Researcher: The target is a PqqD family protein from Myxococcia: MSGKQAKGGGKAKGGGKERRYRRHPDVAHRIIDGTAVIVVPATQSMHTLNEVGSFIWQSCEGKTEAEIVEAIVAEFEVDEATARADFAAFAADLIEKKMLVAQQE

The starting nanobody, numbered sequentially along its chain, is: QVQLQESGGGLVQPGGSLRLSCAASGSTSSIFAIGWYRQVPGKERELVATIRSLGSPKFADSARGRFTISRGNAKNTVYLQMNNLKPEDTAVYYCWSTSFIDPGDETWGQGTQVTVSS

This is the structural model for those sequences.
């Protein structure tokens, strides 16, 4: 059981913090028939996400851009450069709407 | 808000070509899909072609092989190249977009007329 060292594999993962994405802590959400429905108290709004946005929403917690882009490429027929650009735009919009945060961790 | 402006419509002979342009402005970072629908008077609008973020373009069966959809360098402009045009392609062509967020809140342009006259 002692092999469960929390320190990750590889050589120290660079040893520094990385930018990671998390759902905004103040939102509530539910997945209904594959669709993310998100209530945002800070802006007094409610939003739904389309199929691709809902996949990203469910996949993003605690992950870096690279990890999220890898998940997108594995799920959809899209190249890495396109997935990276499109994720960046999507994430920026969700951050502006207080649905997502990006933090150095 | 997103605003869409079409251009490039006109009169063309059967077998000819036209290139439609759609310029998107405003909150364009939220766009998931942008593309073209067309409408013949008295009928519902029908899909012609779309480009999606994180996915392959989609085409109506009637457009497959004759039409090509593409983005410009800035990604805020979408083109519909229409080749081998037929009289049945005569319609008003609308640029259309939907977003990752609240996909039911679609955006439509004002339309551009394409007339294919024998």
């Amino acid at each position: 059981m002692s092999g469960k060292q929390a320190k990750g594999g590889g050589k120290a993962k660079g040893g520094g913090k990385e930018r990671r994405y998390r759902r905004h802590p103040d939102v509530a959400h539910r997945i209904i028939d594959g669709t993310a429905v998100i209530v945002v108290p800070a802006t007094q709004s409610m939003h739904t996400l389309n199929e691709v946005g809902s996949f990203i929403w469910q996949s993003c917690e605690g992950k870096t851009e690279a990890e999220i882009v890898e998940a997108i490429v594995a799920e959809f027929e899209v190249d890495e450069a396109t997935a990276r650009a499109d994720f960046a735009a999507f994430a920026a919009d969700l951050i502006e709407k207080k649905m997502l945060v990006a933090q150095q961790e | 808000q997103v605003q869409l402006q079409e251009s490039g419509g006109g009169l063309v002979q059967p077998g000819g070509s036209l290139r439609l342009s759609c310029a998107a402005s405003g909150s364009t970072s939220s766009i998931f899909a942008i593309g073209w629908y067309r409408q013949v008077p008295g009928k519902e609008r029908e899909l012609v072609a779309t480009i999606r973020s994180l996915g392959s373009p989609k085409f109506a069966d009637s457009a497959r092989g004759r039409f090509t959809i593409s983005r410009g360098n800035a990604k805020n402009t979408v083109y519909l190249q229409m080749n081998n045009l037929k009289p049945e392609d005569t319609a008003v062509y609308y640029c259309w977009s939907t977003s990752f967020i609240d996909p039911g809140d679609e955006t439509w342009g004002q339309g551009t007329q394409v007339t294919v006259s024998s």

Modeller: Every structure here is computed rather than measured, as is every gain, loss or lack of change in binding.

Researcher: Consider F32L with F100T in the binder. Does the pair raise, lower or preserve binding?

Modeller: It sharply lowers predicted binding. Binder F32 in CDR1 and F100 in CDR3 both rest against target V52, and F100 also meets target F90. With these rings replaced, the binder cannot be placed reliably. Lost hydrophobic packing is plausible, though neither mutation can be singled out. The starting design remains the parent, the one each candidate is built on and compared with.

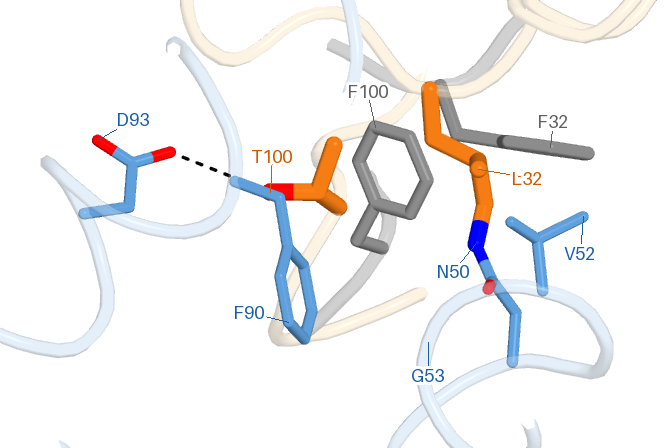
Binder F32L and F100T near target N50, V52 and F90, with old side chains gray, new ones orange and target residues blue. The close-ups each come from a single predicted structure, whose polar contacts are dashed; the text follows the consensus of the predictions, so the two can differ.

Researcher: Is D102Y expected to increase affinity?

Modeller: No, a large decrease is expected. Binder D102 in CDR3 pairs backbone to backbone with T48 on a target strand, while its side chain hydrogen-bonds to target H47 and the T48 backbone. The candidate has no dependable binding mode, suggesting that a bulky ring fits poorly along this strand.

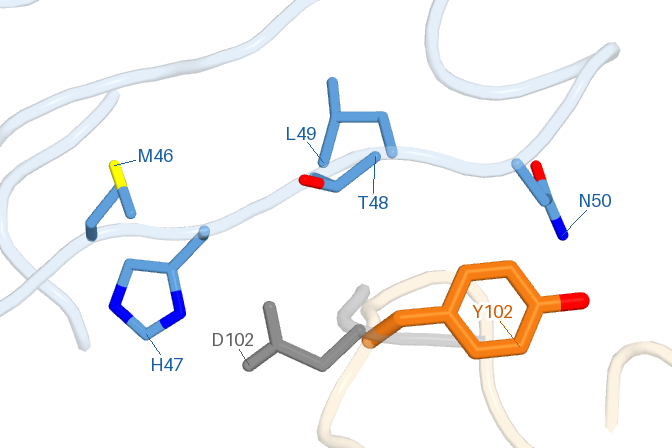
Binder D102Y beside target H47, T48 and L49.

Researcher: How would you describe the impact of S29N with S99L?

Modeller: Positive, by prediction, so this candidate becomes the parent. In CDR1, binder S29 only grazes a target helix, whereas N29 settles against its A89. Binder position 99 in CDR3 just brushes target N50 either way. Meanwhile, binder S30 gains hydrogen bonds to target D93 and K97, and binder I101 reaches target M99. The loops may sit better, but either mutation could be responsible.

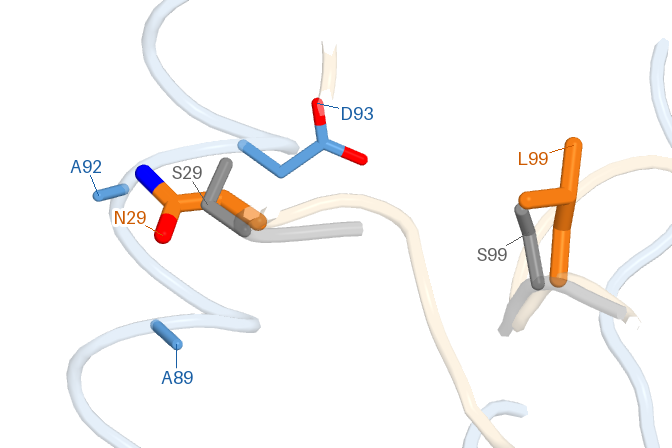
The binder's S29N and S99L mutations, shown with target A89, A92 and D93.

Researcher: Suppose N29V and S30Y were present. Would this become a poorer binder?

Modeller: Yes, a far poorer one is predicted. Binder V29 keeps little of the asparagine's contact with target A89. Binder Y30 gives up the serine's hydrogen bonds to target D93 and K97, instead lying against D93 and bonding to target E96. Binder L54 also loses its backbone hydrogen bond to target D86. The parent stays.

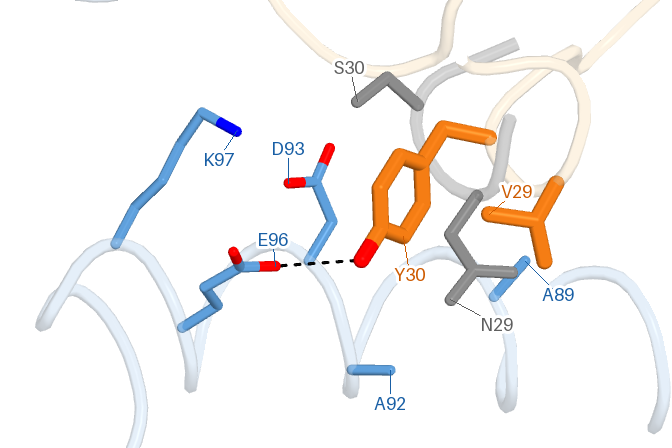
Binder N29V and S30Y near target A89, D93, E96 and K97.

Researcher: True or false: S30Y alone would boost affinity.

Modeller: False; computed affinity falls steeply, even without N29V. The tyrosine again trades hydrogen bonds with target D93 and K97 for bonding to E96, and binder N29 comes away from target A89. A small serine probably lets CDR1 nestle against this helix in a way a large ring cannot.

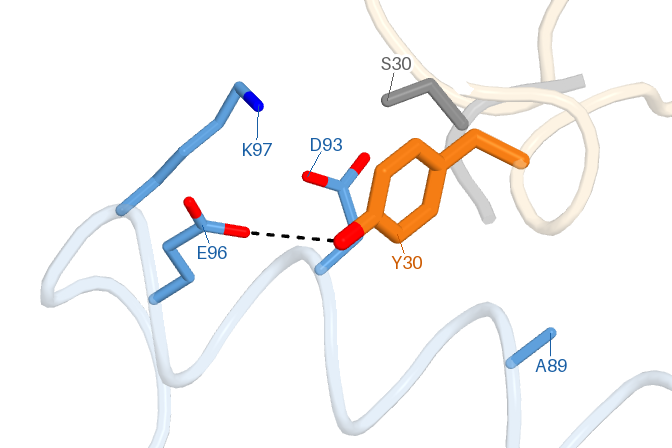
Binder S30Y with target A89, D93, E96 and K97.

Researcher: Consider F32L by itself. Does it raise, lower or preserve binding?

Modeller: It greatly lowers predicted binding. Binder F32 lies against target N50 and V52, and with leucine no convincing complex emerges. Leucine is hydrophobic too, so the ring's size or flat shape seems to matter.

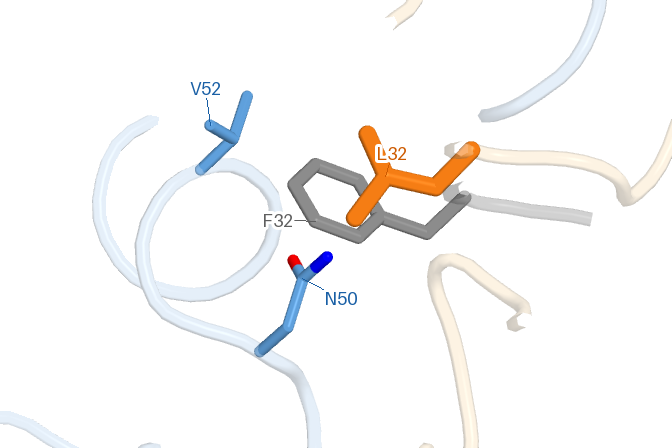
Binder F32L beside target N50 and V52.

Researcher: Is F100W expected to increase affinity?

Modeller: Yes, an increase is expected. Binder W100 keeps the phenylalanine's backbone hydrogen bond with target N50 and its packing against V52 and F90, then extends to target G53 and I56. Binder L54 also gains contact with target F76. The larger ring appears to fill the space between target helices more completely. This candidate is the new parent.

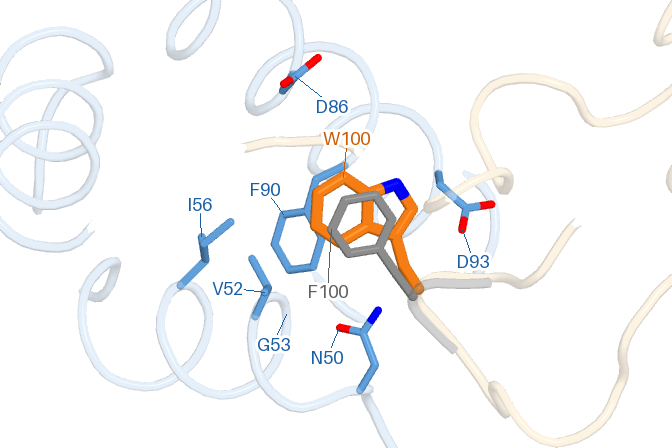
Binder F100W among target N50, V52, G53, I56 and F90.

Researcher: How would you describe the impact of L54N with G55L?

Modeller: Negative, according to the prediction. Binder L54 in CDR2 sits among target V52, I72, F76, V78 and A83, with a backbone hydrogen bond to D86. Binder N54 finds no lasting contact, while L55 meets target A81 and T82 where glycine only skimmed V78. The binder shifts, and its R52 forms a salt bridge with target D86. These additions apparently cannot repay the loss of the hydrophobic cluster.

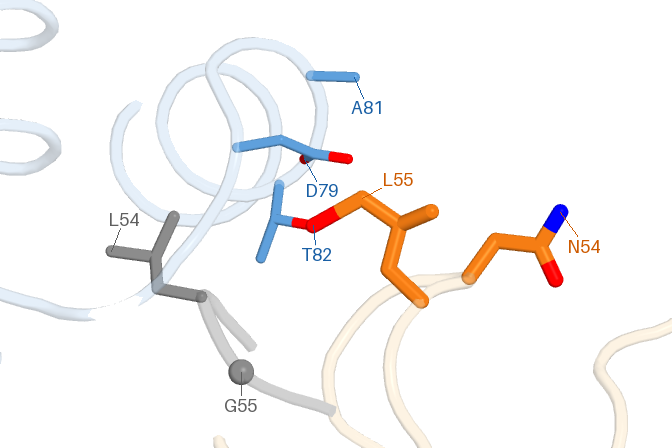
Binder L54N and G55L near target D79, A81 and T82, with the old binder laid onto the new pose.

Researcher: Suppose S53K and D102L were present. Would binding be poorer?

Modeller: Yes, much poorer, as modelled. In the parent, binder S53 in CDR2 touches target D86, and binder D102 hydrogen-bonds to target H47 and T48. Leucine cannot make the aspartate's side-chain bonds, which may contribute, but the candidate's placement is too uncertain to show what either mutation does.

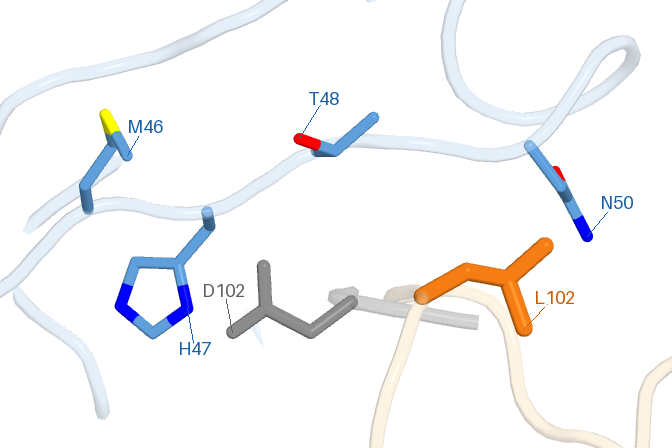
Binder D102L near target H47, T48 and N50.

Researcher: True or false: R52I with I101L would boost affinity.

Modeller: False; predicted affinity stays about level, and the parent is kept. Binder R52 only grazes target V52 and F76, and isoleucine there holds no steady contact. Binder L101 retains the packing of I101 against target L49, L94, K97 and M99, though not H47, so this hydrophobic patch seems to accept either shape. Binder S30 loses its hydrogen bonds while binder N29 gains contact with target D93, suggesting those bonds are not the whole reason serine suits its position.

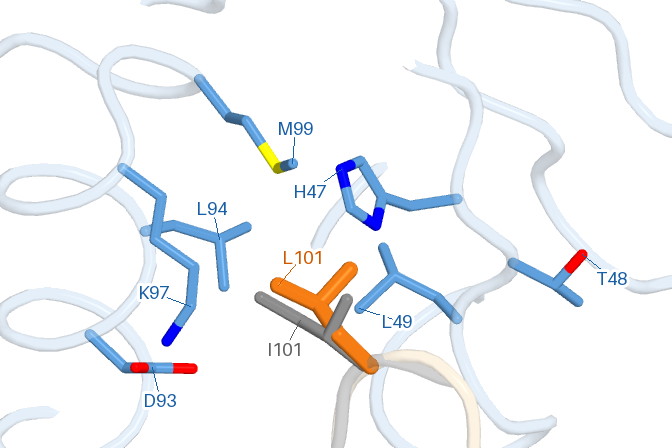
Binder I101L among target H47, L49, L94, K97 and M99.

Researcher: Consider G55K. Does it raise, lower or preserve binding?

Modeller: It roughly preserves predicted binding. Binder G55 hardly meets the target, whereas K55 forms a salt bridge with target E51. Binder W100, however, loses contact with target I56. The changes may cancel, or the bridge may be worth little in water. The mutation is not carried forward.

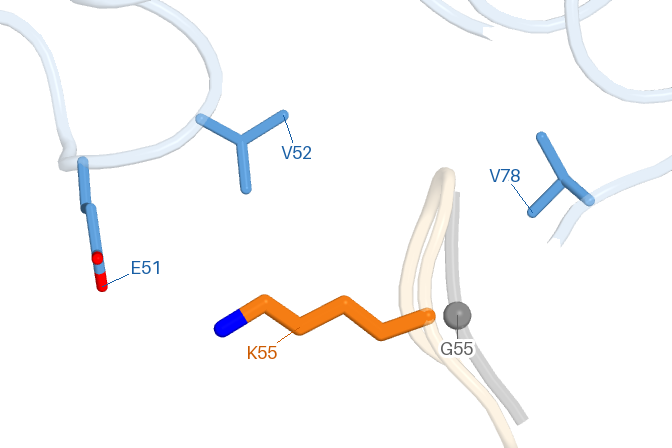
Binder G55K with target E51, V52 and V78.

Researcher: Is S30F expected to increase affinity?

Modeller: No, a large drop is expected. Binder F30 leans on target D93 but cannot reproduce the serine's hydrogen bonds to D93 and K97. Binder N29 also loses target A89, and binder I101 loses target M99. As with tyrosine, bulk here seems to disturb other contacts.

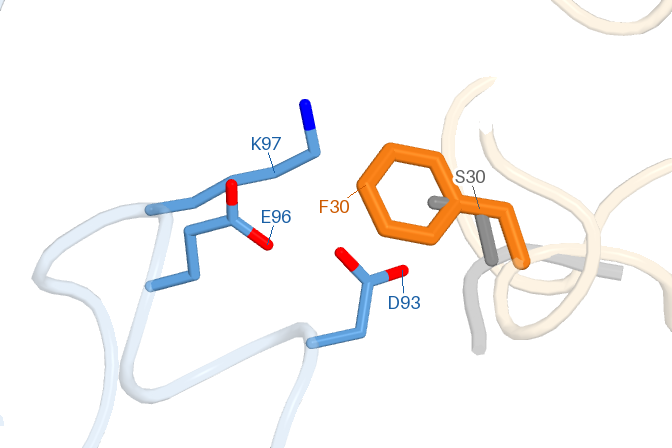
Binder S30F beside target D93, E96 and K97.

Researcher: How would you describe the impact of F32M with L54P?

Modeller: Strongly negative, in the prediction. Binder M32 only brushes target N50, where the ring covered N50 and V52. Binder P54 leaves the leucine's hydrophobic cluster for target A85, and the backbone hydrogen bond to target D86 disappears. Proline restricts the backbone and lacks an amide hydrogen, which could help explain the shifted pose, though the two mutations' effects cannot be separated.

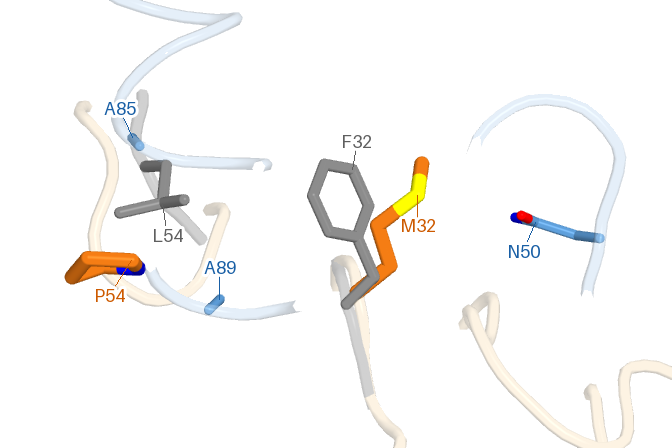
Binder F32M and L54P near target N50, A85 and A89, with the old binder superimposed on the new pose.

Researcher: Suppose S30V and D102N were present. Would this become a poorer binder?

Modeller: Yes, it is predicted to be far poorer. Binder N102 keeps the aspartate's contacts with target H47 and T48. Binder V30, lacking the serine's hydroxyl, scarcely reaches target D93 and K97, and packing against target A89, F76 and M99 is lost elsewhere. The contacts hint at position 30, but they do not establish that D102N is harmless.

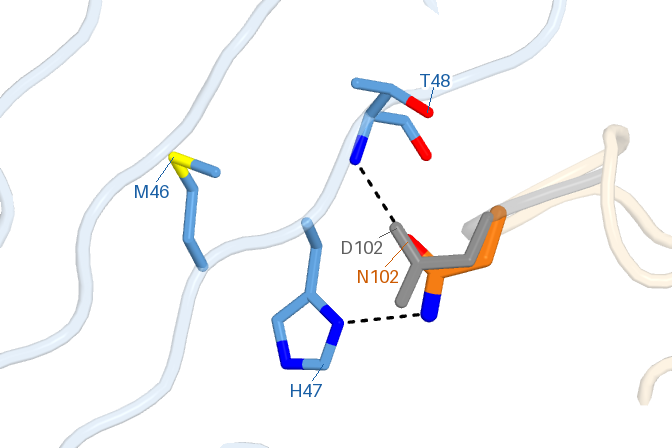
Binder D102N alongside target M46, H47 and T48.

Researcher: True or false: S30F with L99V would boost affinity.

Modeller: False; modelled affinity goes far down. Binder V99, like the leucine, only skims target N50. Binder F30 again replaces hydrogen bonding with packing against target D93, and contacts with target A89 and M99 disappear. This mirrors S30F alone, with no sign of rescue by L99V.

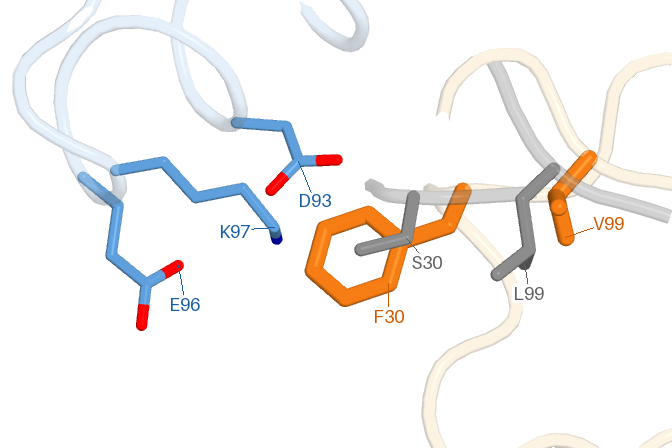
The binder's S30F and L99V mutations, shown with target D93, E96 and K97.

Researcher: Consider L54K. Does it raise, lower or preserve binding?

Modeller: It lowers predicted binding severely. Binder K54 abandons the leucine's hydrophobic site to rest against target T82, with a backbone hydrogen bond there. Binder R52 gains a salt bridge to target D86, but binder S53 loses that residue and W100 loses target I56. Burying a charge among nonpolar side chains is costly, which probably drives the rearrangement.

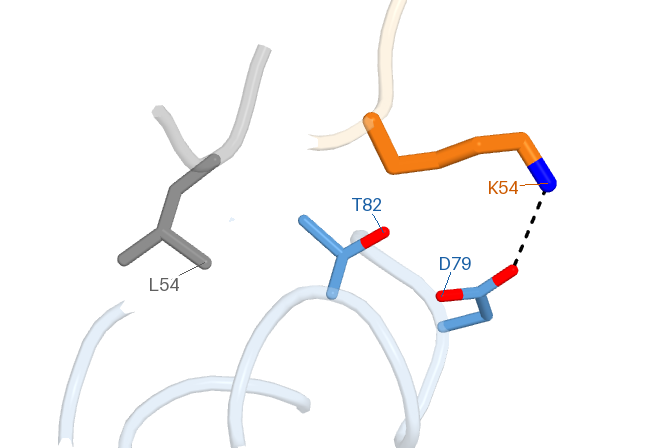
Binder L54K near target D79 and T82, with the old binder overlaid on the new pose.

Researcher: Is R52F expected to increase affinity?

Modeller: No, a decrease is expected. Binder R52 makes only glancing contact with target V52 and F76, and the phenylalanine finds no stable partner. Binder S30 loses its hydrogen bond to target K97, but that also happens in the neutral R52I and I101L candidate, so the contacts do not explain this result.

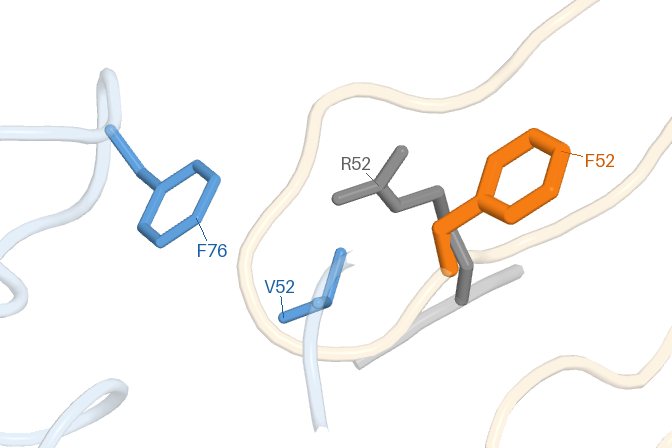
Binder R52F with target V52 and F76.

Researcher: How would you describe the impact of L54T with I101E?

Modeller: Very negative, as computed. Of the leucine's contacts, binder T54 keeps only target V52. Binder E101 hydrogen-bonds to target H47 and forms a salt bridge with K97, but gives up the isoleucine's packing against target L49, L94 and M99 and sits near the like charge of D93. Both mutations put polar groups into largely hydrophobic sites, so both may contribute.

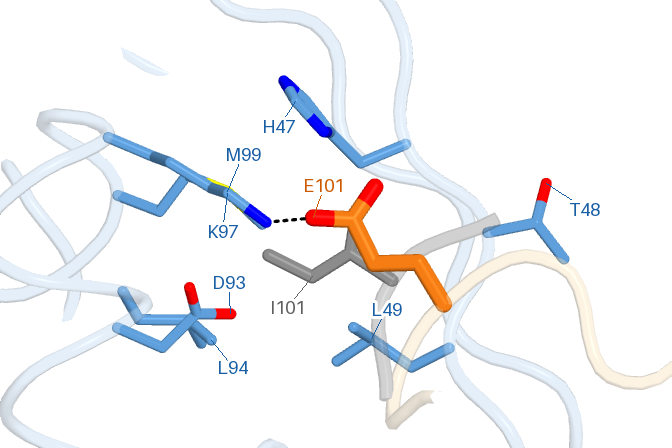
Binder I101E among target H47, L49, D93 and K97.

Researcher: Which design is best overall?

Modeller: The one carrying S29N, S99L and F100W, which is predicted to bind far better than the start, with a confidently modelled interface. Its sequence is: QVQLQESGGGLVQPGGSLRLSCAASGSTNSIFAIGWYRQVPGKERELVATIRSLGSPKFADSARGRFTISRGNAKNTVYLQMNNLKPEDTAVYYCWSTLWIDPGDETWGQGTQVTVSS

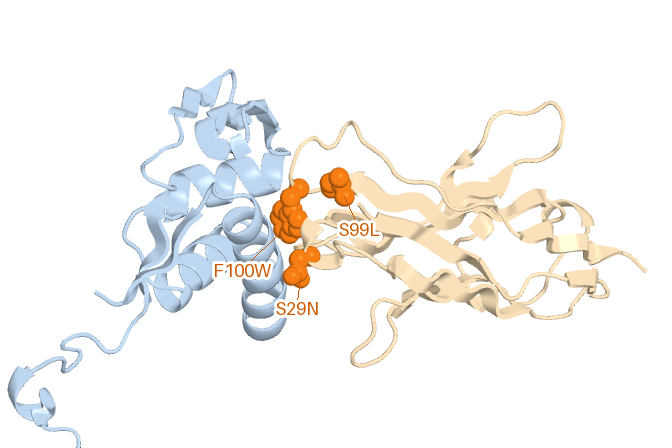
The whole final complex, with the target pale blue, the binder pale orange and side chains that differ from the start as orange spheres.

Researcher: What does this target want from a binder?

Modeller: The predictions favor hydrophobic anchors bordered by compact hydrogen-bonding residues. Around target V52, they favor aromatic rings: phenylalanine at binder position 32, and tryptophan at 100 to reach target G53, I56 and F90. Binder position 54 suits leucine, set among target V52, I72, F76, V78 and A83. Binder position 101 suits isoleucine, and perhaps leucine, against target L49, L94 and M99.

For polar contacts, they favor a small serine at binder position 30, facing target D93 and K97, and aspartate at 102, along the target strand at H47 and T48. Binder N29 and L99 are supported only as a pair, and position 55 accepts lysine without benefit.

The predictions argue against bulky rings at binder positions 30 and 102, removing the ring at 32, and polar or charged replacements for the hydrophobic anchors. No candidate that trades an anchor for a salt bridge is predicted to bind as well as its parent.